Engineer: An arginine on the target's first helix sits amid several side chains of our nanobody. The target is a four-helix bundle copper-binding protein from Acetobacteraceae.

Target sequence: MSGEVQRRIRTCLECHRACLRAAVADLGRRDLEAAAPLARAILDCSQTCLIAADFITRMPSLSAELCAACAAACEACAEHCRRIAGDLPGMQECAEDCRRCADICRGTVPTGRSGGAVS

Starting nanobody: QVQLAETGGGLVQPGGARTLSCAASESIFRRAYQGWYRQAPGKPRELVAEISKYDSTIYGDSLKGRFTISRDNAANTVNLQMNNLAPEDTALYYCNADVYEDGRSKDYWGQGTQVTVSS

A model of the two together, with the target as the first chain:
Amino acid sequence: MSGEVQRRIRTCLECHRACLRAAVADLGRRDLEAAAPLARAILDCSQTCLIAADFITRMPSLSAELCAACAAACEACAEHCRRIAGDLPGMQECAEDCRRCADICRGTVPTGRSGGAVS
Amino acid sequence: QVQLAETGGGLVQPGGARTLSCAASESIFRRAYQGWYRQAPGKPRELVAEISKYDSTIYGDSLKGRFTISRDNAANTVNLQMNNLAPEDTALYYCNADVYEDGRSKDYWGQGTQVTVSS
């Protein structure tokens, strides 16, 4: 299994775990209106990242549909986490992890810089 | 501005061991996914090992469990323990840190440290 495939699996699993931690941190909130949208975004991101990791483990590439779903869920989660990051310090870290996962799902890292090749 | 500093390179006999160390600022160390890469003459740079800010590791395909990456939180260093070195491990070894800043992944690279295994 290549290092790139291992990195994609790791990133998805760490995003999944970060979402679970964010969900636990959110349980302490008193603002029910803000909590509901974040809880949905977290659960969507957590589940799609776990599914993505499973698919990449069995088949090193993701289908276009699964990539789009995972990236969209991760972006929504990252945006919600970022909005409340000033109130809950761990949310900035979650937002960063979700953003990293969205980028991995899209394959948006430029090929010219990928892998650290020096020519 | 020096962001990452590698140490521990040098000449090693076949079958020998060596530990490379990468020092980073606290702000980079706490947030970064860090790794070691190597480049032998005439070859592209390849992944040796990565470690996430959560201590999750990945390794390059060719290492066969001979190398171990770890984090030292007290020293803010990422260390690469290399065992059973062979001439094919001769390369310039680079430390890398991947940090999310301004909504994008940013790579920081050290200058590299040479490991030479006598033939």
């Amino acid at each position: 299994m290549s290092g790139e495939v291992q990195r994609r699996i790791r990133t998805c699993l760490e995003c999944h775990r970060a979402c679970l931690r964010a969900a636990v941190a959110d349980l302490g909130r008193r603002d029910l209106e803000a909590a509901a949208p974040l809880a949905r975004a977290i659960l969507d991101c957590s589940q799609t990242c776990l599914i993505a990791a499973d698919f990449i483990t069995r088949m090193p590439s993701l289908s276009a549909e699964l990539c789009a779903a995972c990236a969209a869920a991760c972006e929504a989660c990252a945006e919600h986490c970022r909005r409340i990051a000033g109130d809950l310090p761990g949310m900035q870290e979650c937002a960063e992890d979700c953003r990293r996962c969205a980028d991995i799902c899209r394959g948006t890292v430029p090929t010219g810089r990928s892998g650290g090749a020096v020519s | 501005q020096v962001q990452l500093a590698e140490t521990g390179g040098g000449l090693v006999q076949p079958g020998g061991a060596r530990t490379l160390s990468c020092a980073a600022s606290e702000s980079i160390f706490r947030r970064a996914y860090q790794g070691w890469y190597r480049q032998a003459p005439g070859k592209p740079r390849e992944l040796v090992a990565e470690i996430s800010k959560y201590d999750s590791t990945i390794y390059g395909d060719s290492l066969k469990g001979r190398f171990t990456i770890s984090r030292d939180n007290a020293a803010n260093t990422v260390n690469l323990q290399m065992n059973n070195l062979a001439p094919e491990d001769t390369a310039l070894y680079y430390c890398n840190a991947d940090v999310y800043e301004d909504g994008r992944s940013k790579d920081y690279w050290g200058q590299g440290t040479q490991v030479t295994v006598s033939s």

Analyst: That is target Arg10, counting sequentially along each chain, without antibody numbering. Every structure and change in binding here is a computed prediction, unconfirmed by measurement. Mutations are always in the binder, and the residues it touches are the target's.

Engineer: Tyr54 in CDR2 lies against target Glu14 and Arg21 and hydrogen-bonds to Glu93 and Asp97, while Ile58 touches Gln6, Arg7 and Arg10. What verdict would you give Tyr54Trp with Ile58Tyr?

Analyst: Unfavourable; predicted binding drops sharply. No reliable pose emerges. Both replacements are larger and may crowd the interface. The starting design remains our template.

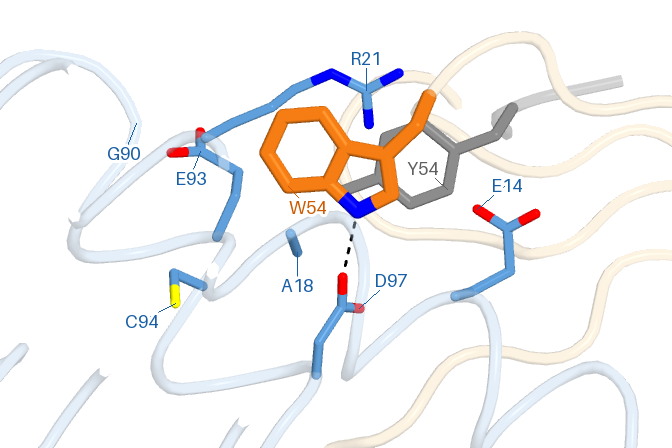
Tyr54Trp near target Glu14, Arg21, Glu93 and Asp97, with the old side chain gray, the new orange and target residues blue. The close-ups each come from a single predicted structure, whose polar contacts are dashed; the description keeps to bonds found in a majority of the models.

Engineer: Binder Gln34 and Asn96 make no lasting contact. Would Gln34Met with Asn96Ser hurt the grip?

Analyst: No, it is predicted to improve it. Ser96 hydrogen-bonds to target Arg113, and binder Tyr37 to Arg7, although binder Lys53 loses its salt bridge to Glu93. Met34 stays out of steady contact. The new bonds may explain the gain, and both mutations enter the template.

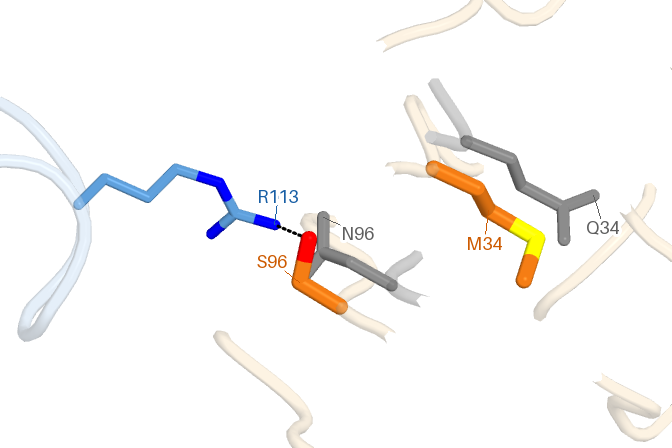
Asn96Ser and Gln34Met with target Arg113.

Engineer: Binder Glu50 salt-bridges target Arg7, Arg10 and Arg113, while binder Ser52, Ser56 and Ile58 surround Arg10. Is Glu50Asp, Ser52Gln, Ser56Tyr plus Ile58Gln an upgrade?

Analyst: No, a large predicted downgrade, without a credible pose. A shorter acid and bulkier neighbours probably spoil the fit around Arg10.

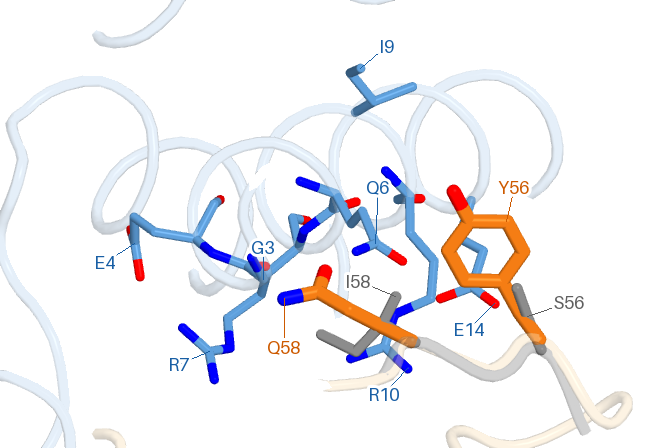
Ile58Gln and Ser56Tyr laid onto the earlier pose, near target Gln6, Arg7 and Arg10.

Engineer: Ser105 in CDR3 has no steady partner. Your verdict on Ser105Arg?

Analyst: Favourable; predicted binding goes up. Arg105 rests on target Pro110, and binder Asp98 gains a salt bridge to Arg113. The added contacts apparently outweigh bringing a positive charge near target Arg100 and Arg113. This becomes the template.

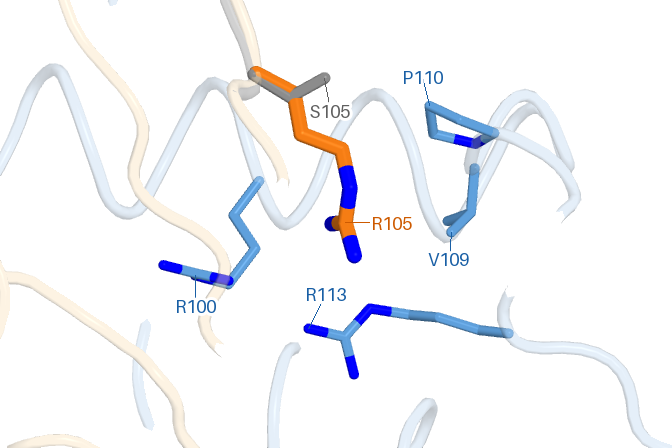
Ser105Arg with target Arg100, Pro110 and Arg113.

Engineer: Binder Ser56 contacts Arg10, which Thr57 grazes. Binder Tyr100 covers target Glu96, Arg99 and Arg100 and hydrogen-bonds to Asp103, while binder Lys106 has no regular partner. Would Ser56Thr, Thr57Ala, Tyr100Phe and Lys106Tyr hurt?

Analyst: No, modelled binding improves, and all four join the template. The pose shifts: Tyr106 lies against target Thr111 and Arg113, and binder Arg105 salt-bridges Asp103, which Phe100 releases. These gains may offset binder Glu50 losing Arg113, but no single mutation can take the credit.

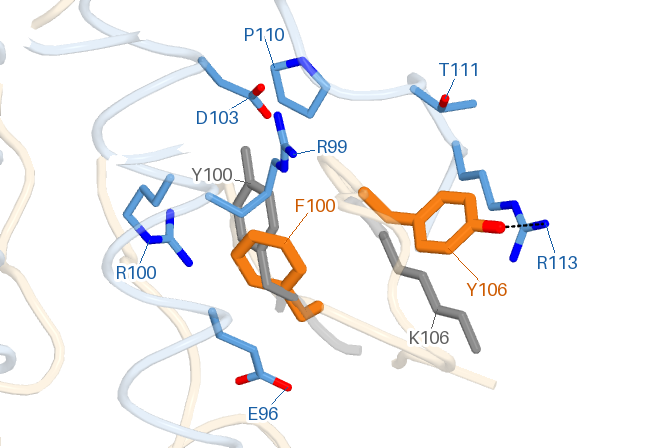
Tyr100Phe and Lys106Tyr with target Arg99, Arg100, Asp103, Thr111 and Arg113.

Engineer: Binder Glu50 pairs with Arg7 and Arg10. Binder Lys53 and Tyr54 engage Asp97, and Tyr108 touches Arg113. Is Glu50Arg, Lys53Tyr, Tyr54His plus Tyr108Trp an upgrade?

Analyst: No, a steep computed downgrade, with no dependable pose. Removing salt bridges and pointing an arginine at the target's arginines are plausible causes.

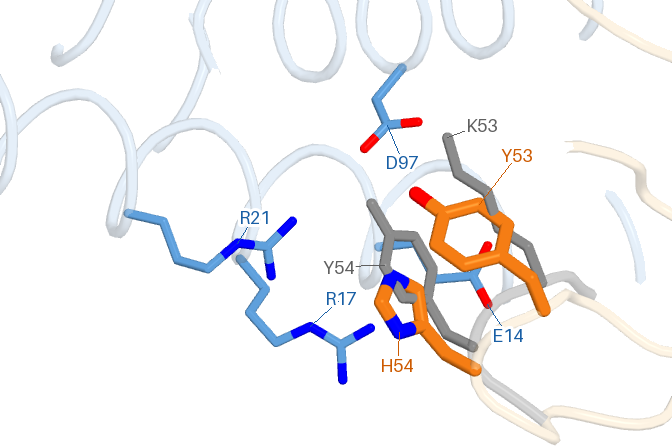
Tyr54His and Lys53Tyr laid onto the earlier pose, near target Glu14, Arg21 and Asp97.

Engineer: Binder Tyr33 touches Arg10 and Arg100 and hydrogen-bonds to Glu14. Tyr59 has a backbone hydrogen bond with target Gln6, Val99 brushes target Arg100, and binder Glu101 lacks a steady partner. What verdict for Tyr33Arg, Tyr59Arg, Val99Ser and Glu101Lys?

Analyst: Unfavourable; expected binding falls a long way. Arg33 salt-bridges Glu14 but sits near target Arg10 and Arg100, and Arg59 loses Gln6. Repulsion and the missing rings may both contribute.

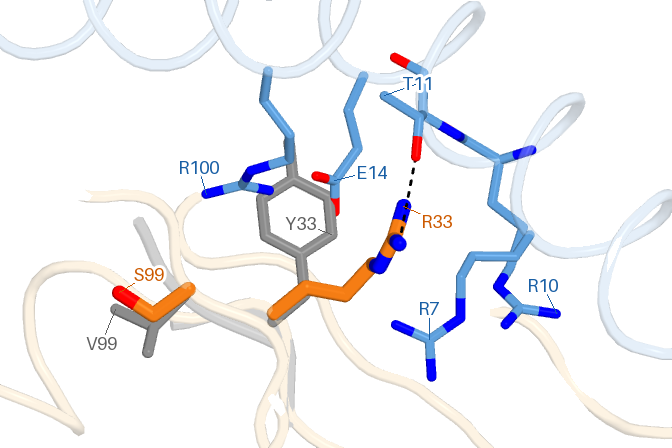
Tyr33Arg and Val99Ser near target Arg10, Glu14 and Arg100, with the old binder laid onto the new pose.

Engineer: Binder Arg31 only skims target Arg100, and Thr56 meets Arg10 through packing and a backbone hydrogen bond. Would Arg31Gly with Thr56Gln weaken the grip?

Analyst: No, binding is predicted to hold about steady. The contacts persist, suggesting that neither exact side chain is essential. The template is unchanged.

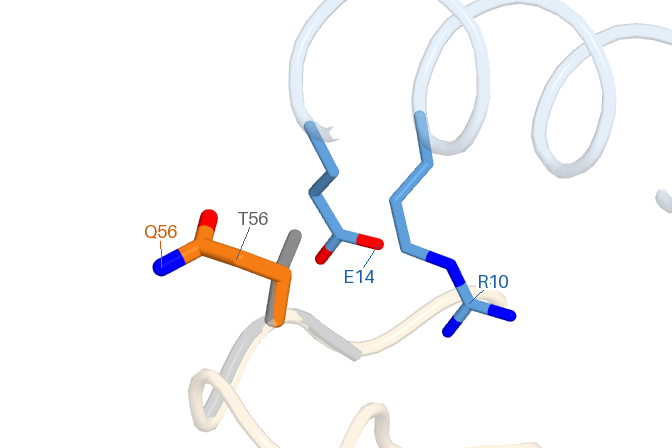
Thr56Gln with target Arg10 and Glu14.

Engineer: Binder Asp98 holds target Arg100 by a salt bridge and a backbone hydrogen bond. Is Asp98Phe an upgrade?

Analyst: No, a major predicted downgrade. The binder finds no convincing placement, probably because a bulky, nonpolar ring suits this polar spot poorly.

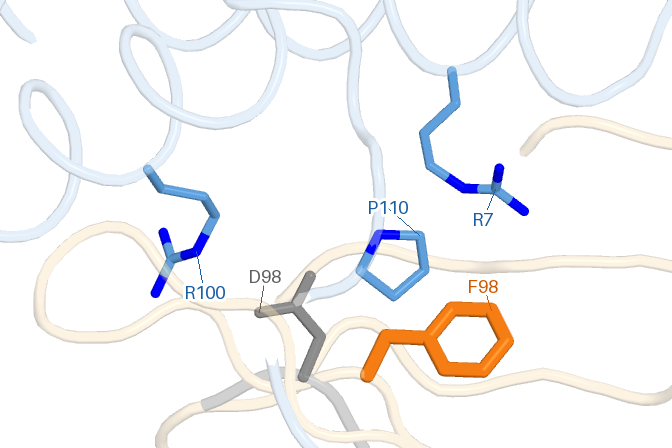
Asp98Phe with target Arg7, Arg100 and Pro110.

Engineer: Binder Tyr33 bonds to Glu14 and Tyr59 to Gln6. Ile58 covers target Gln6, Arg7 and Arg10, and Phe100 covers Glu96, Arg99 and Arg100. Your verdict on Tyr33Leu, Ile58Val, Tyr59Phe and Phe100Trp?

Analyst: Unfavourable; modelled binding goes far down. In a shifted pose, Leu33 loses Glu14, Val58 loses Arg7 and Phe59 loses its bond to Gln6. Trp100 reaches target Asp103, but that seems too little compensation.

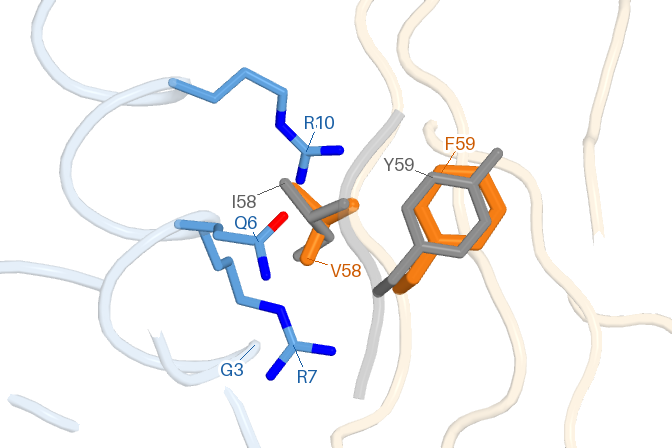
Ile58Val and Tyr59Phe with target Gly3, Gln6, Arg7 and Arg10.

Engineer: Binder Glu50 bridges Arg7 and Arg10, and Tyr106 leans on target Thr111 and Arg113. Would Glu50Lys with Tyr106Glu hurt?

Analyst: Yes, it is predicted to weaken binding greatly, leaving no trustworthy pose. Reversing the charge at 50 likely repels the arginines, though losing the ring at 106 could also matter.

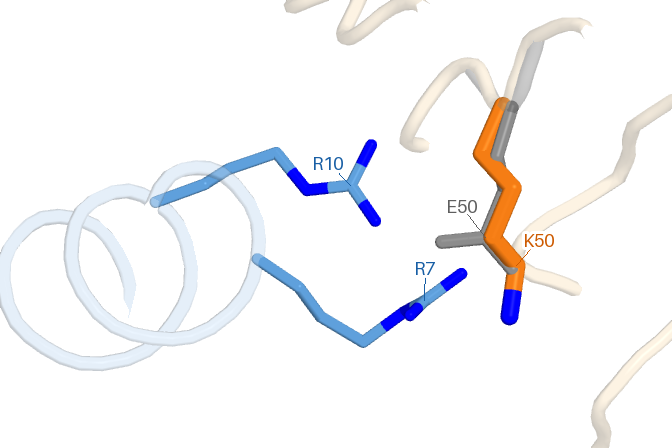
Glu50Lys laid onto the earlier pose, beside target Arg7 and Arg10.

Engineer: Binder Ser52 touches Arg10 and hydrogen-bonds to Glu14, while Tyr108 rests on target Arg113. Is Ser52Thr with Tyr108Ile an upgrade?

Analyst: No, a large computed downgrade. Both replacements keep those contacts, but binder Tyr33 loses its packing against Arg10 and Glu14. Threonine's extra methyl may disturb it, although this step cannot separate the two mutations.

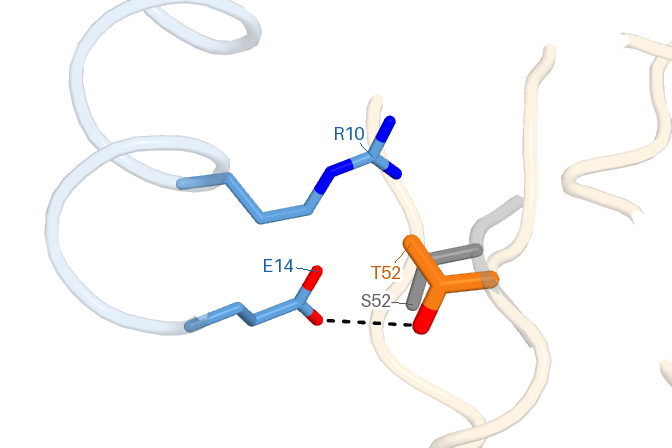
Ser52Thr with target Arg10 and Glu14.

Engineer: Back to binder Asp98 and its salt bridge with target Arg100. What verdict would you give Asp98Gln?

Analyst: Unfavourable; predicted binding goes down. Gln98 hydrogen-bonds to Arg100 but loses the salt bridge and backbone bond, and binder Arg105 lets go of Thr108 and Pro110. The longer side chain may unsettle the loop.

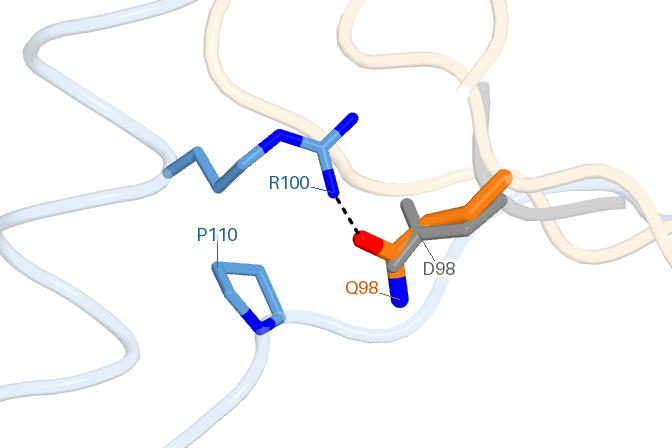
Asp98Gln with target Arg100 and Pro110.

Engineer: Binder Ser52 sits against Arg10 and Glu14, and Arg105 engages target Asp103, Thr108, Pro110 and Thr111. Would Ser52Trp with Arg105Lys hurt the grip?

Analyst: Yes, severely in the prediction, and no pose is reliable. Tryptophan probably cannot fit in serine's space, and lysine may not reproduce arginine's contacts.

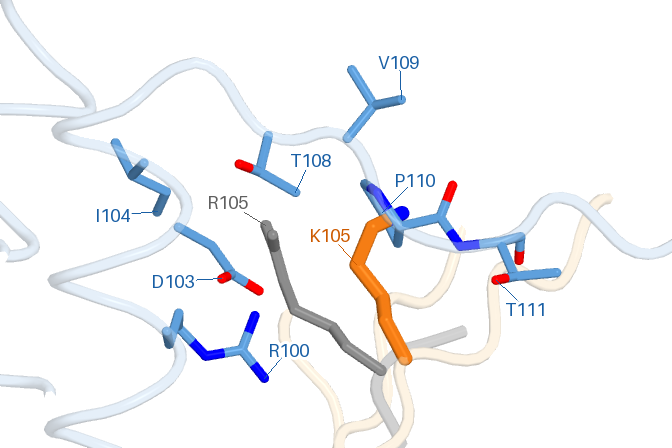
Arg105Lys laid onto the earlier pose, near target Asp103, Thr108, Pro110 and Thr111.

Engineer: Take binder Ser52 alone, with its hydrogen bond to Glu14. Is Ser52Pro an upgrade?

Analyst: No, a heavy predicted downgrade. Pro52 touches Glu14 without bonding to it. Binder Tyr33 and Glu50 lose contacts with Arg10, and Lys53 loses its bridge to target Asp97. Proline lacks the hydroxyl and may also distort CDR2.

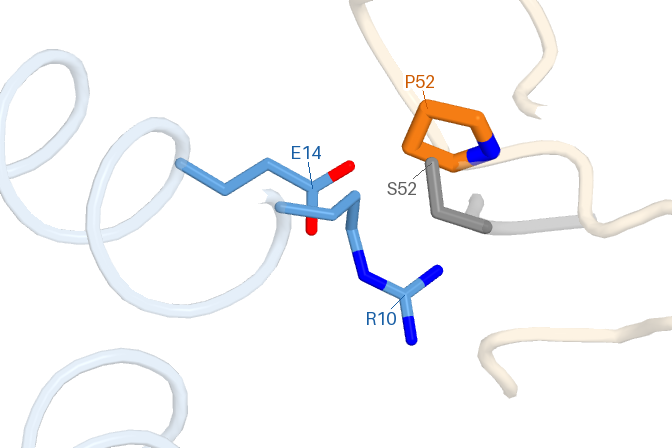
Ser52Pro with target Arg10 and Glu14.

Engineer: Binder Asp98 and Phe100 both contact target Arg100, while binder Glu101 and Arg104 have no consistent partners. Your verdict on Asp98Asn, Phe100Tyr, Glu101Val and Arg104His?

Analyst: Neutral; predicted binding is roughly flat, so the template stays. The pose shifts, and Tyr100 bonds to target Asp103 as binder Arg105 loses that salt bridge. Asn98 hydrogen-bonds to Arg100 and keeps the backbone bond. Size and polarity may matter more than charge at 98, unless the other mutations mask a loss.

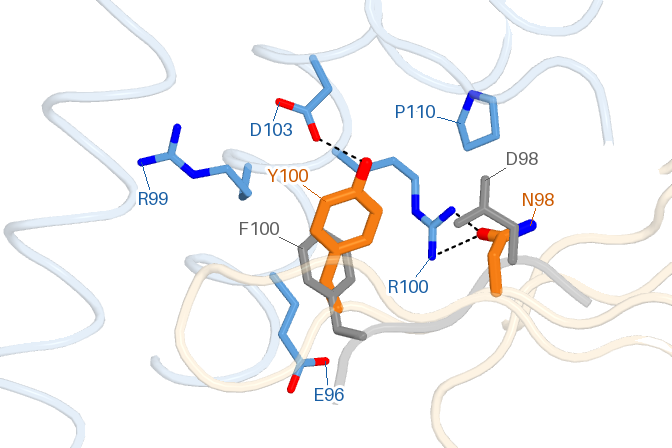
Phe100Tyr and Asp98Asn with target Glu96, Arg99, Arg100 and Asp103.

Engineer: Binder Tyr33 spans Arg10, Glu14 and Arg100, and Phe100 covers target Glu96, Arg99 and Arg100. Binder Arg105 and Tyr106 hold the stretch around Thr111. Is Tyr33Asp, Phe100Tyr, Arg105Ser plus Tyr106Lys an upgrade?

Analyst: No, a predicted downgrade. In a shifted pose, Asp33 salt-bridges target Arg10 and Arg100, and Tyr100 bonds to Asp103, but Ser105 and Lys106 fall out of steady contact. The new charge pairs apparently cannot repay the lost contacts.

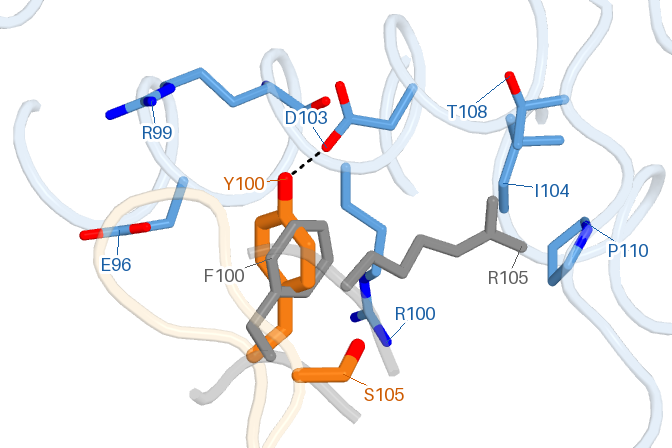
Phe100Tyr and Arg105Ser with target Arg99, Arg100, Asp103 and Pro110.

Engineer: Which design comes out best overall?

Analyst: The template from the fifth step, carrying Gln34Met, Ser56Thr, Thr57Ala, Asn96Ser, Tyr100Phe, Ser105Arg and Lys106Tyr. It is predicted to bind far better than the start, with a confidently modelled interface.

Its sequence: QVQLAETGGGLVQPGGARTLSCAASESIFRRAYMGWYRQAPGKPRELVAEISKYDTAIYGDSLKGRFTISRDNAANTVNLQMNNLAPEDTALYYCSADVFEDGRRYDYWGQGTQVTVSS

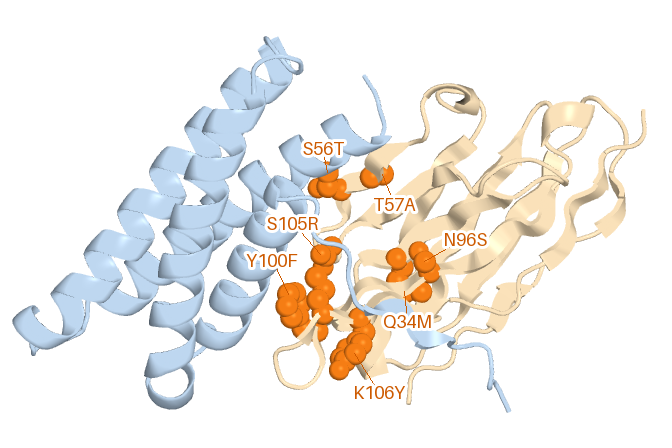
The whole final complex, target pale blue and binder pale orange, with side chains that differ from the start as orange spheres.

Engineer: So what does this target want from a binder?

Analyst: On the first helix, the predictions favour an acid at binder position 50 facing target Arg7 and Arg10, with tyrosine at 33 and a small serine at 52 bonding to Glu14. Binder Ile58 packs alongside, and Lys53 and Tyr54 hold target Asp97. Of these positions, only 52 is changed in isolation.

In CDR3, they favour a short polar side chain at 98 and an aromatic ring at 100, both against target Arg100. Arginine at 105 and tyrosine at 106 extend the interface along the target from Pro110 to Arg113.

They argue against positive charge at binder positions 33 and 50, bulk or proline at 52, and long or bulky side chains at 98. Positions 31 and 56 appear more tolerant.